# Recognition of a polyketide cyclase by a nanobody

Target, a polyketide cyclase from Heyndrickxia (possibly one domain of it): MAHYKFETKWVFDASSSATMDQVWDVLRSHEYEKWWEGVKAKVLESGDESGIGELRESFFKTKLPYTLSFKNRLTALEKPHLIQLEAYGELEGTGTYHISKSNKLIEVIYIWDVITTKHWMNIMAPIMRPMFKWNHDQVMHQGAVGLAKHLNMKLVQG

Starting nanobody: EVKLVESGGGLVQPGGSLRLSCAASGSFFEDMAVGWYRQTPGKQRDLVADIGILGRTYYGDSVKGRFTISRDNTKNTVYLQMNSLKPEDTAVYYCYGKFIFLDPYWGQGTQVTVSS

Predicted complex (target, then binder):
Amino acid sequence: MAHYKFETKWVFDASSSATMDQVWDVLRSHEYEKWWEGVKAKVLESGDESGIGELRESFFKTKLPYTLSFKNRLTALEKPHLIQLEAYGELEGTGTYHISKSNKLIEVIYIWDVITTKHWMNIMAPIMRPMFKWNHDQVMHQGAVGLAKHLNMKLVQG
Amino acid sequence: EVKLVESGGGLVQPGGSLRLSCAASGSFFEDMAVGWYRQTPGKQRDLVADIGILGRTYYGDSVKGRFTISRDNTKNTVYLQMNSLKPEDTAVYYCYGKFIFLDPYWGQGTQVTVSS
């Protein structure tokens, strides 16, 4: 199996407007197209009263001639600090948002830890590994910019 | 290139069973997530069931407990066993396959009709 682990850190200056609760609510929401350029989602299955078990299909428009998509299920929700999901399909793994605040800064750490078949990736890896990393970085930067704009925060790092 | 060919559709009475098969031509079937969608006239395709590269399955709420998806990587084939069929299961059933980094491949569809 081929393993991909990405860690992204977003830091926002939220001294004038946004709260951790608001950041959590936006990140928890499946309405990504309202703020995250190139990202859409739709709900396939509702979760319980807290939202755990909600299954979504997420679509990521790339600069390459394809759309990346996979299913993800919410597995842990601890407002306002934690959102965890499990992905499966053509890859399997976990995504975790950690949200914290120190003084005026809100920090979001996203850890994306997934595996896929190494047979397919061994053939494609010389090209796909750099392109996957580059595309991931572009998508995550667009997310940082979009969230900052959506909640009227300044992007400090992202 | 991957081609997906469905078979096993047809007319069946309520309460009956059908088994759909989808044979994939080409290489790397075991690297592909595979599954079934269905479509009734005037509606979008609905996900019926799928099975990932490590065998994890998903079933739509309306078919849970009645349908079973499975895959045989030695035969490059995905199956949908449909039991306790109802008139609302009537639809065109499409096989699909998805590799990471590629758009999905779709079959041409097979009609399932549940009618007395």
């Amino acid at each position: 199996m081929a393993h991909y682990k990405f860690e992204t850190k977003w830091v926002f200056d939220a001294s004038s407007s946004a709260t951790m609760d608001q950041v959590w609510d936006v990140l928890r929401s499946h309405e990504y197209e309202k703020w995250w350029e190139g990202v859409k989602a739709k709900v396939l299955e509702s979760g319980d009263e807290s939202g755990i078990g909600e299954l979504r299909e997420s679509f990521f428009k790339t600069k390459l001639p394809y759309t990346l998509s996979f299913k993800n299920r919410l597995t842990a929700l601890e407002k306002p600090h934690l959102i965890q999901l499990e992905a499966y399909g053509e890859l399997e793994g976990t995504g975790t948002y950690h949200i914290s605040k120190s003084n005026k800064l809100i920090e979001v750490i996203y850890i994306w830890d997934v595996i896929t078949t190494k047979h397919w990736m061994n053939i494609m890896a010389p090209i796909m590994r750099p392109m996957f990393k580059w595309n991931h970085d572009q998508v995550m930067h667009q997310g940082a910019v979009g969230l900052a704009k959506h909640l009227n925060m300044k992007l400090v790092q992202g | 290139e991957v081609k997906l060919v469905e078979s096993g559709g047809g007319l069946v009475q309520p309460g009956g069973s059908l088994r759909l098969s989808c044979a994939a031509s080409g290489s790397f079937f075991e690297d592909m997530a595979v599954g079934w969608y269905r479509q009734t006239p005037g509606k979008q395709r609905d996900l019926v069931a799928d099975i990932g590269i490590l065998g994890r399955t998903y079933y739509g709420d309306s078919v849970k407990g009645r349908f079973t998806i499975s895959r045989d990587n030695t035969k490059n084939t995905v199956y949908l066993q449909m039991n306790s069929l109802k008139p609302e299961d009537t639809a065109v059933y499409y096989c699909y396959g998805k590799f990471i980094f590629l758009d999905p491949y779709w079959g041409q569809g097979t009609q399932v009709t549940v009618s007395s």

The site spanned a strand surface bearing target K71 and E86, loops around E90 and T116, and helices bearing W120 and F132. Numbering is sequential along each chain and follows no antibody scheme. All structures and outcomes here are a model's predictions, unverified by experiment. Each mutant was compared with the baseline, the best design up to that point.

## CDR3 across the strands and helices

The first replacement was D103→E. The binder's aspartate had rested on target Y66 and hydrogen-bonded to the T67 backbone. Modelled in the complex, the mutant seemed a stronger binder and became the baseline. Glutamate kept the Y66 contact without the hydrogen bond, while binder D50 gained a bond to target Y88. The local contacts did not explain the gain.

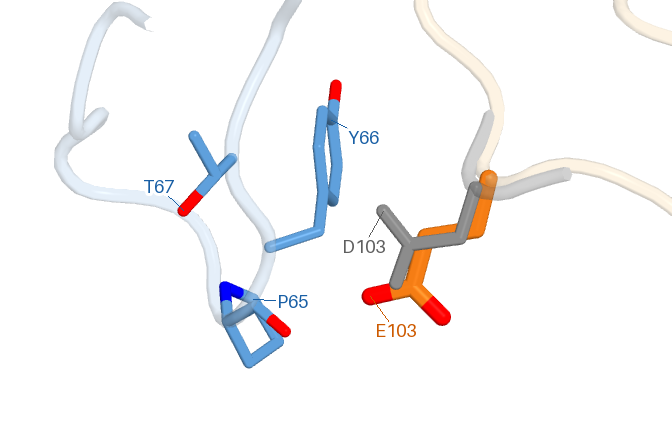
D103→E beside target P65, Y66 and T67, with the old side chain gray, the new one orange and target residues blue. In every panel, a dashed line is a polar contact in that particular model; some don't hold up in repeat predictions, and the text doesn't count them.

Y96→I replaced a tyrosine that only grazed target K71. The mutant was predicted to hold the target less well than the baseline and was dropped. No reliable pose emerged, so the ring may have mattered more than its light contact suggested, perhaps by supporting CDR3.

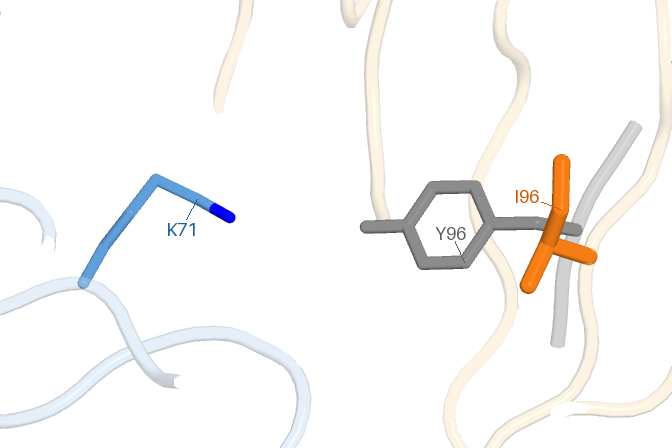
Y96→I beside target K71.

I100→W enlarged a side chain lying among target E90, L91, T116 and W120. The expected result was a large loss of binding, and isoleucine stayed. The mutant could not be placed with confidence, plausibly because the indole was too bulky.

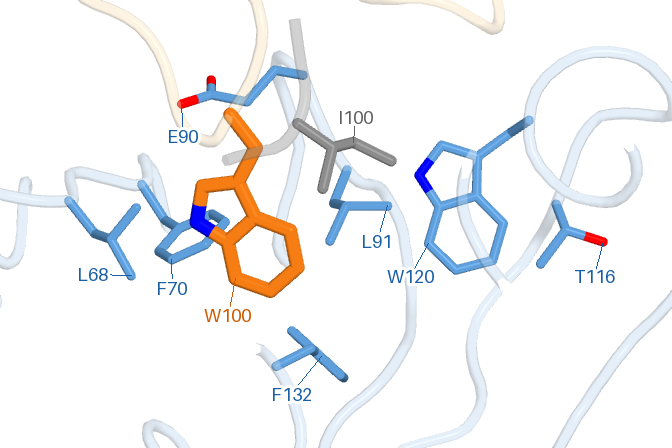
I100→W among target E90, L91, T116 and W120.

I100→A trimmed the same isoleucine to a methyl group. This gave a tighter predicted binder, which became the baseline. Alanine still touched target E90 and L91, and its backbone now hydrogen-bonded to W120. A smaller side chain probably let the main chain settle closer.

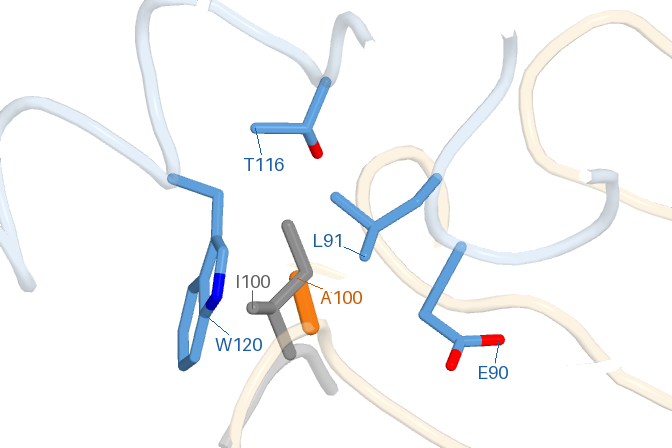
I100→A among target E90, L91, T116 and W120.

E103→D shortened the glutamate, which in this baseline both touched target Y66 and bonded to the T67 backbone. The computed outcome was negative for binding, and glutamate remained. Aspartate scarcely reached either partner, suggesting that the extra methylene helped span the gap.

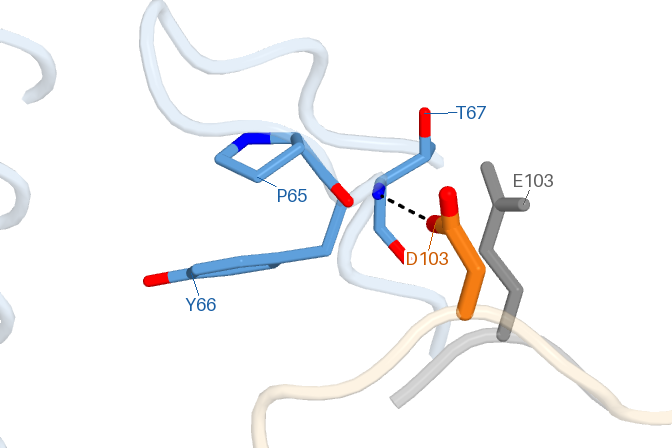
E103→D beside target P65, Y66 and T67.

## CDR2 around target Y88

R56→Y removed an arginine that formed salt bridges with target E86 and E92. Predicted affinity fell steeply, and the mutant was discarded. Tyrosine hydrogen-bonded to target R73 and lay against Y88, but a neutral ring apparently could not substitute for a positive charge between two carboxylates.

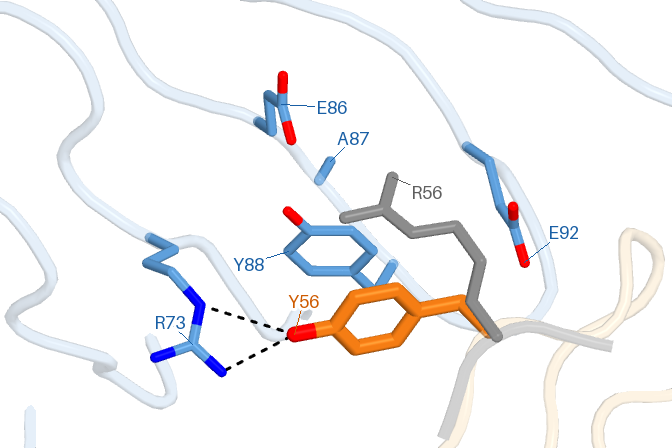
R56→Y among target R73, E86, Y88 and E92.

Y58→L exchanged a ring resting on target Y88 for a branched aliphatic group. The modelled mutant appeared to bind more strongly and was carried forward. Leucine touched target L55, K71 and Y88. In the binder's framework, Y37 gained hydrogen bonds to target E57 and K71, and binder L47 met target L44. The smaller residue may have let the framework approach the strands.

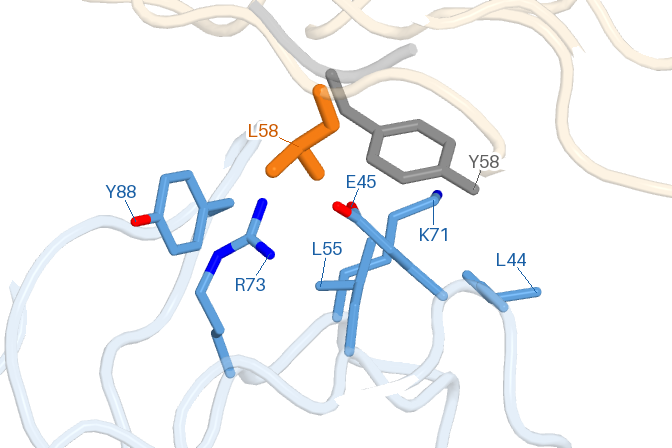
Y58→L among target L44, L55, K71 and Y88.

## The target's E90 loop and neighbouring aromatics

A33→M/K98→Y altered CDR1 and CDR3 together. The alanine had lain against target G89 and E90, while the lysine had paired with E90 and bonded to the S69 backbone. The mutant was predicted to adhere far less well than the baseline and was dropped. It had no dependable pose. Crowding or the missing salt bridge could have been responsible, but neither replacement was tested alone.

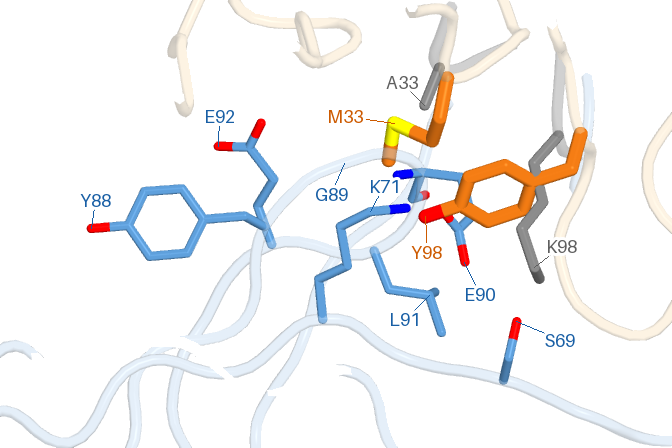
A33→M/K98→Y laid onto the earlier design's pose, near target S69, G89 and E90.

F101→Y added a hydroxyl to a CDR3 ring that touched target Y4, L91 and F132. Essentially no change in binding was expected, and phenylalanine stayed. Tyrosine kept those contacts, reached target L68 and F70, and hydrogen-bonded to W112. The cost of stripping water from the hydroxyl may have cancelled these gains.

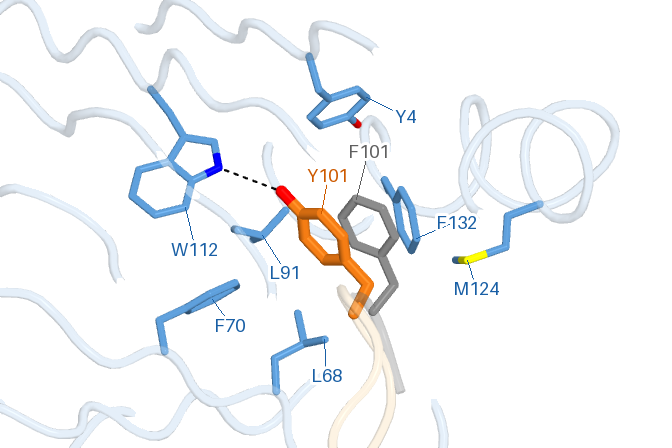
F101→Y among target Y4, L68, F70, L91, W112 and F132.

K98→R changed the cation that engaged target S69 and E90. The result was a looser predicted binder, so lysine was retained. Arginine preserved the lysine's interactions and added a hydrogen bond to S69, but binder I53 lost contact with target T117. The broader guanidinium group may have disturbed nearby packing.

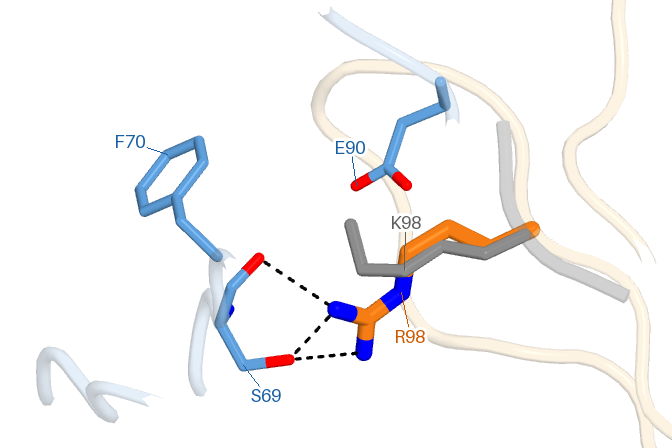
K98→R beside target S69, F70 and E90.

G52→T put a side chain on a CDR2 residue that had merely brushed target G89 and E92. Modelled affinity slipped, and glycine stayed. Threonine touched target Y88, G89 and E92 and hydrogen-bonded to E92, while binder L58 parted from target K71. Filling this space possibly compromised the fit elsewhere.

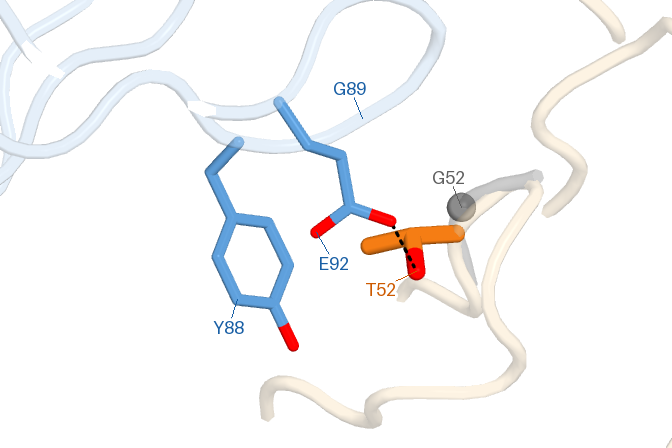
G52→T beside target Y88, G89 and E92.

## The target's T116 loop and adjoining helix

L54→Y/L102→M replaced a CDR2 leucine touching target M1 and E92 and a CDR3 leucine touching target W120 and M124. In the model this mutant seemed the stronger binder, and it became the baseline. Tyrosine lay against target E92 and I115 and bonded to the T116 backbone, whereas methionine only skimmed W120 and M124. Binder F101 also gained contact with target W112. The contacts made tyrosine a plausible contributor, but the two effects were not separated.

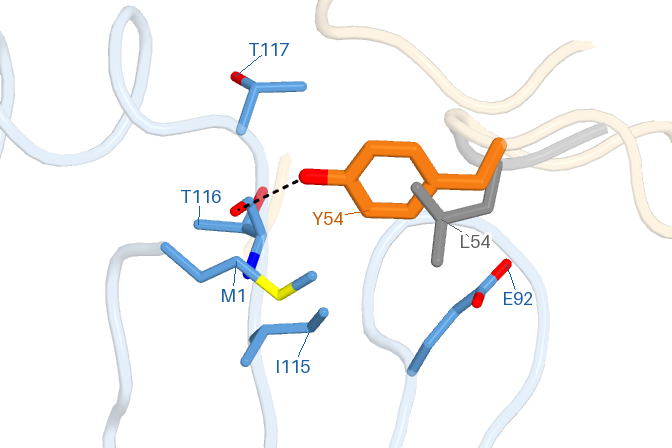
L54→Y among target M1, E92, I115 and T116.

F28→T removed a CDR1 ring that leaned on target H119 and I123. The mutant was predicted to hold about as well as the baseline, which was kept. Threonine barely reached H119, implying that the ring's packing had contributed little.

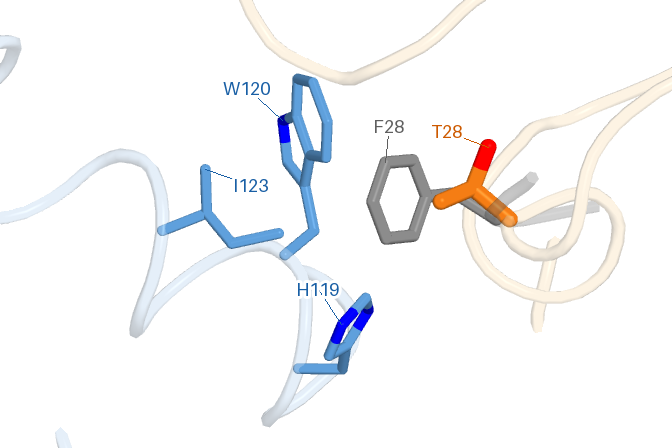
F28→T beside target H119, W120 and I123.

A100→Y introduced a ring where the CDR3 alanine touched target L91 and T116 and bonded through its backbone to W120. The expected consequence was a severe loss of binding, and alanine stayed. Tyrosine lay against target W120, M124 and M128 in a shifted pose, which cost binder F28 its packing and binder D31 its bond to target T117. As with tryptophan, there seemed to be too little room.

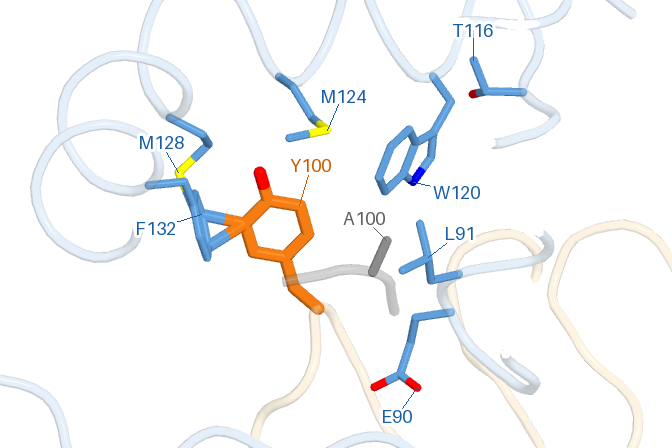
A100→Y among target L91, T116, W120, M124 and M128.

## The target segment from E86 to E92

I53→R replaced a CDR2 residue that nestled against target E90, T116 and T117 and shared a main-chain hydrogen bond with G89. This produced a far looser predicted binder, which was discarded. Arginine retained only the T117 contact. Even with a glutamate nearby, compact packing apparently mattered more than positive charge.

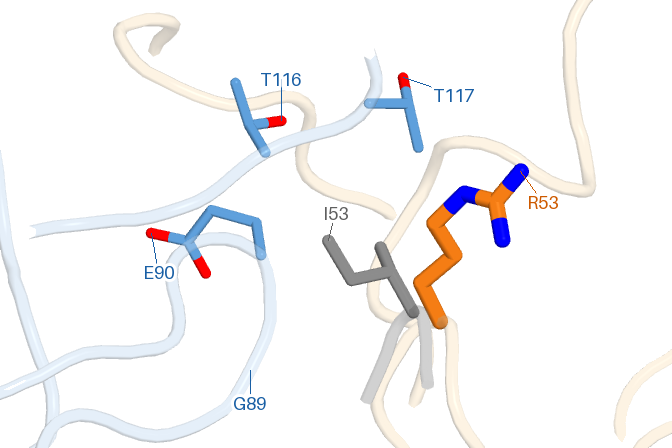
I53→R among target G89, E90, T116 and T117.

R56→W replaced the arginine that bridged target E86 and E92, and by now also touched Y88 and bonded to the A87 backbone. The computed effect on binding was strongly negative, and arginine remained. No trustworthy pose was found. Together with the tyrosine mutant, this pointed to a need for the charge.

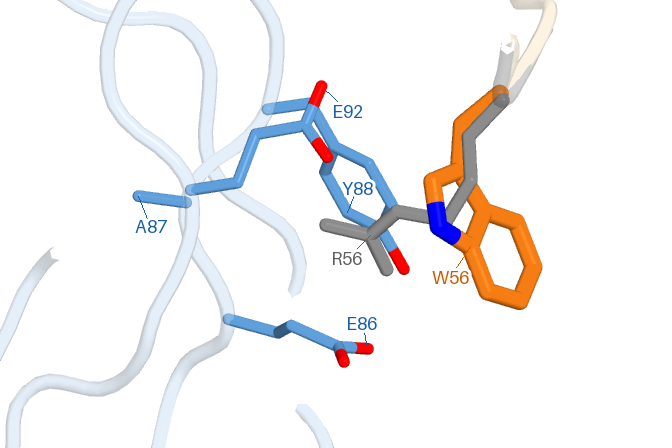
R56→W among target E86, A87, Y88 and E92.

A100→S added a hydroxyl to the CDR3 methyl group lying against target L91 and T116. Predicted affinity declined, and alanine was kept. Serine preserved alanine's contacts and added hydrogen bonds to target T116 and the E90 backbone. These perhaps failed to repay the burial of a polar group, suggesting that the position suited a residue both small and nonpolar.

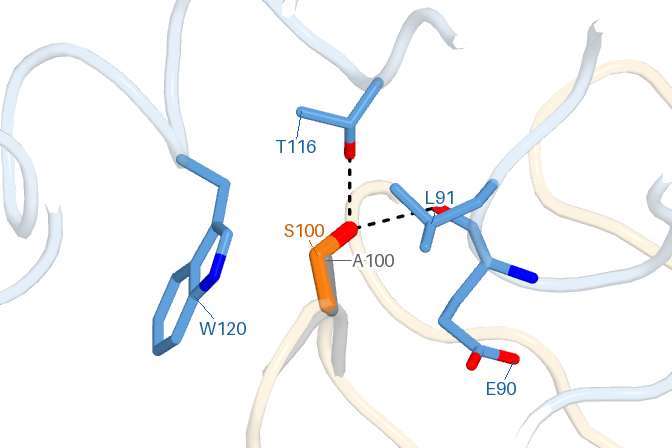
A100→S among target E90, L91, T116 and W120.

## The whole interface

The best design carried L54→Y/Y58→L/I100→A/L102→M/D103→E. It was predicted to bind far better than the starting nanobody, and its interface was modelled with confidence.

Its sequence: EVKLVESGGGLVQPGGSLRLSCAASGSFFEDMAVGWYRQTPGKQRDLVADIGIYGRTLYGDSVKGRFTISRDNTKNTVYLQMNSLKPEDTAVYYCYGKFAFMEPYWGQGTQVTVSS

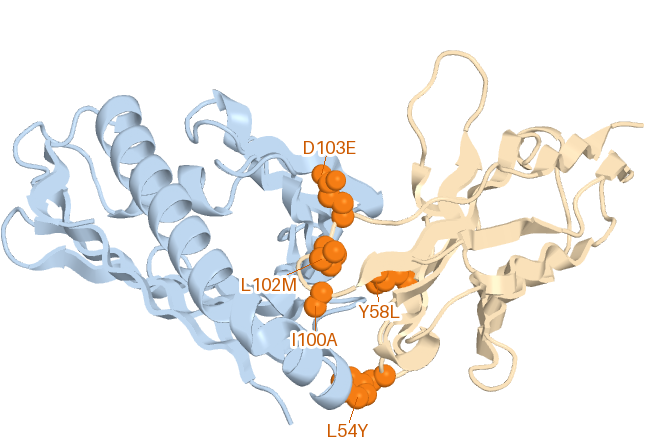
The final complex, with the target pale blue, the binder pale orange and side chains that differ from the start as orange spheres.

The predictions favored a binder fitted closely around the target segment from E86 to E92. Binder R56 paired with target E86 and E92, and binder K98, preferred over arginine, paired with target E90. Close to that loop, the preferred binder residues were glycine at 52, isoleucine at 53 and alanine at 100. Farther out, the model favored leucine at 58, glutamate at 103, and tyrosine at 54 in combination with methionine at 102. Either phenylalanine or tyrosine served at 101, and position 28 did not need its ring.

The predictions argued most strongly against aromatic residues at binder positions 56 and 100, arginine at 53, and the pairing of methionine at 33 with tyrosine at 98. They also disfavored trading binder Y96 for isoleucine. Extra hydrogen bonds at 52, 98, 100 and 101 were not enough to improve predicted binding, so the model favored matching size and charge to the site over adding polar contacts for their own sake.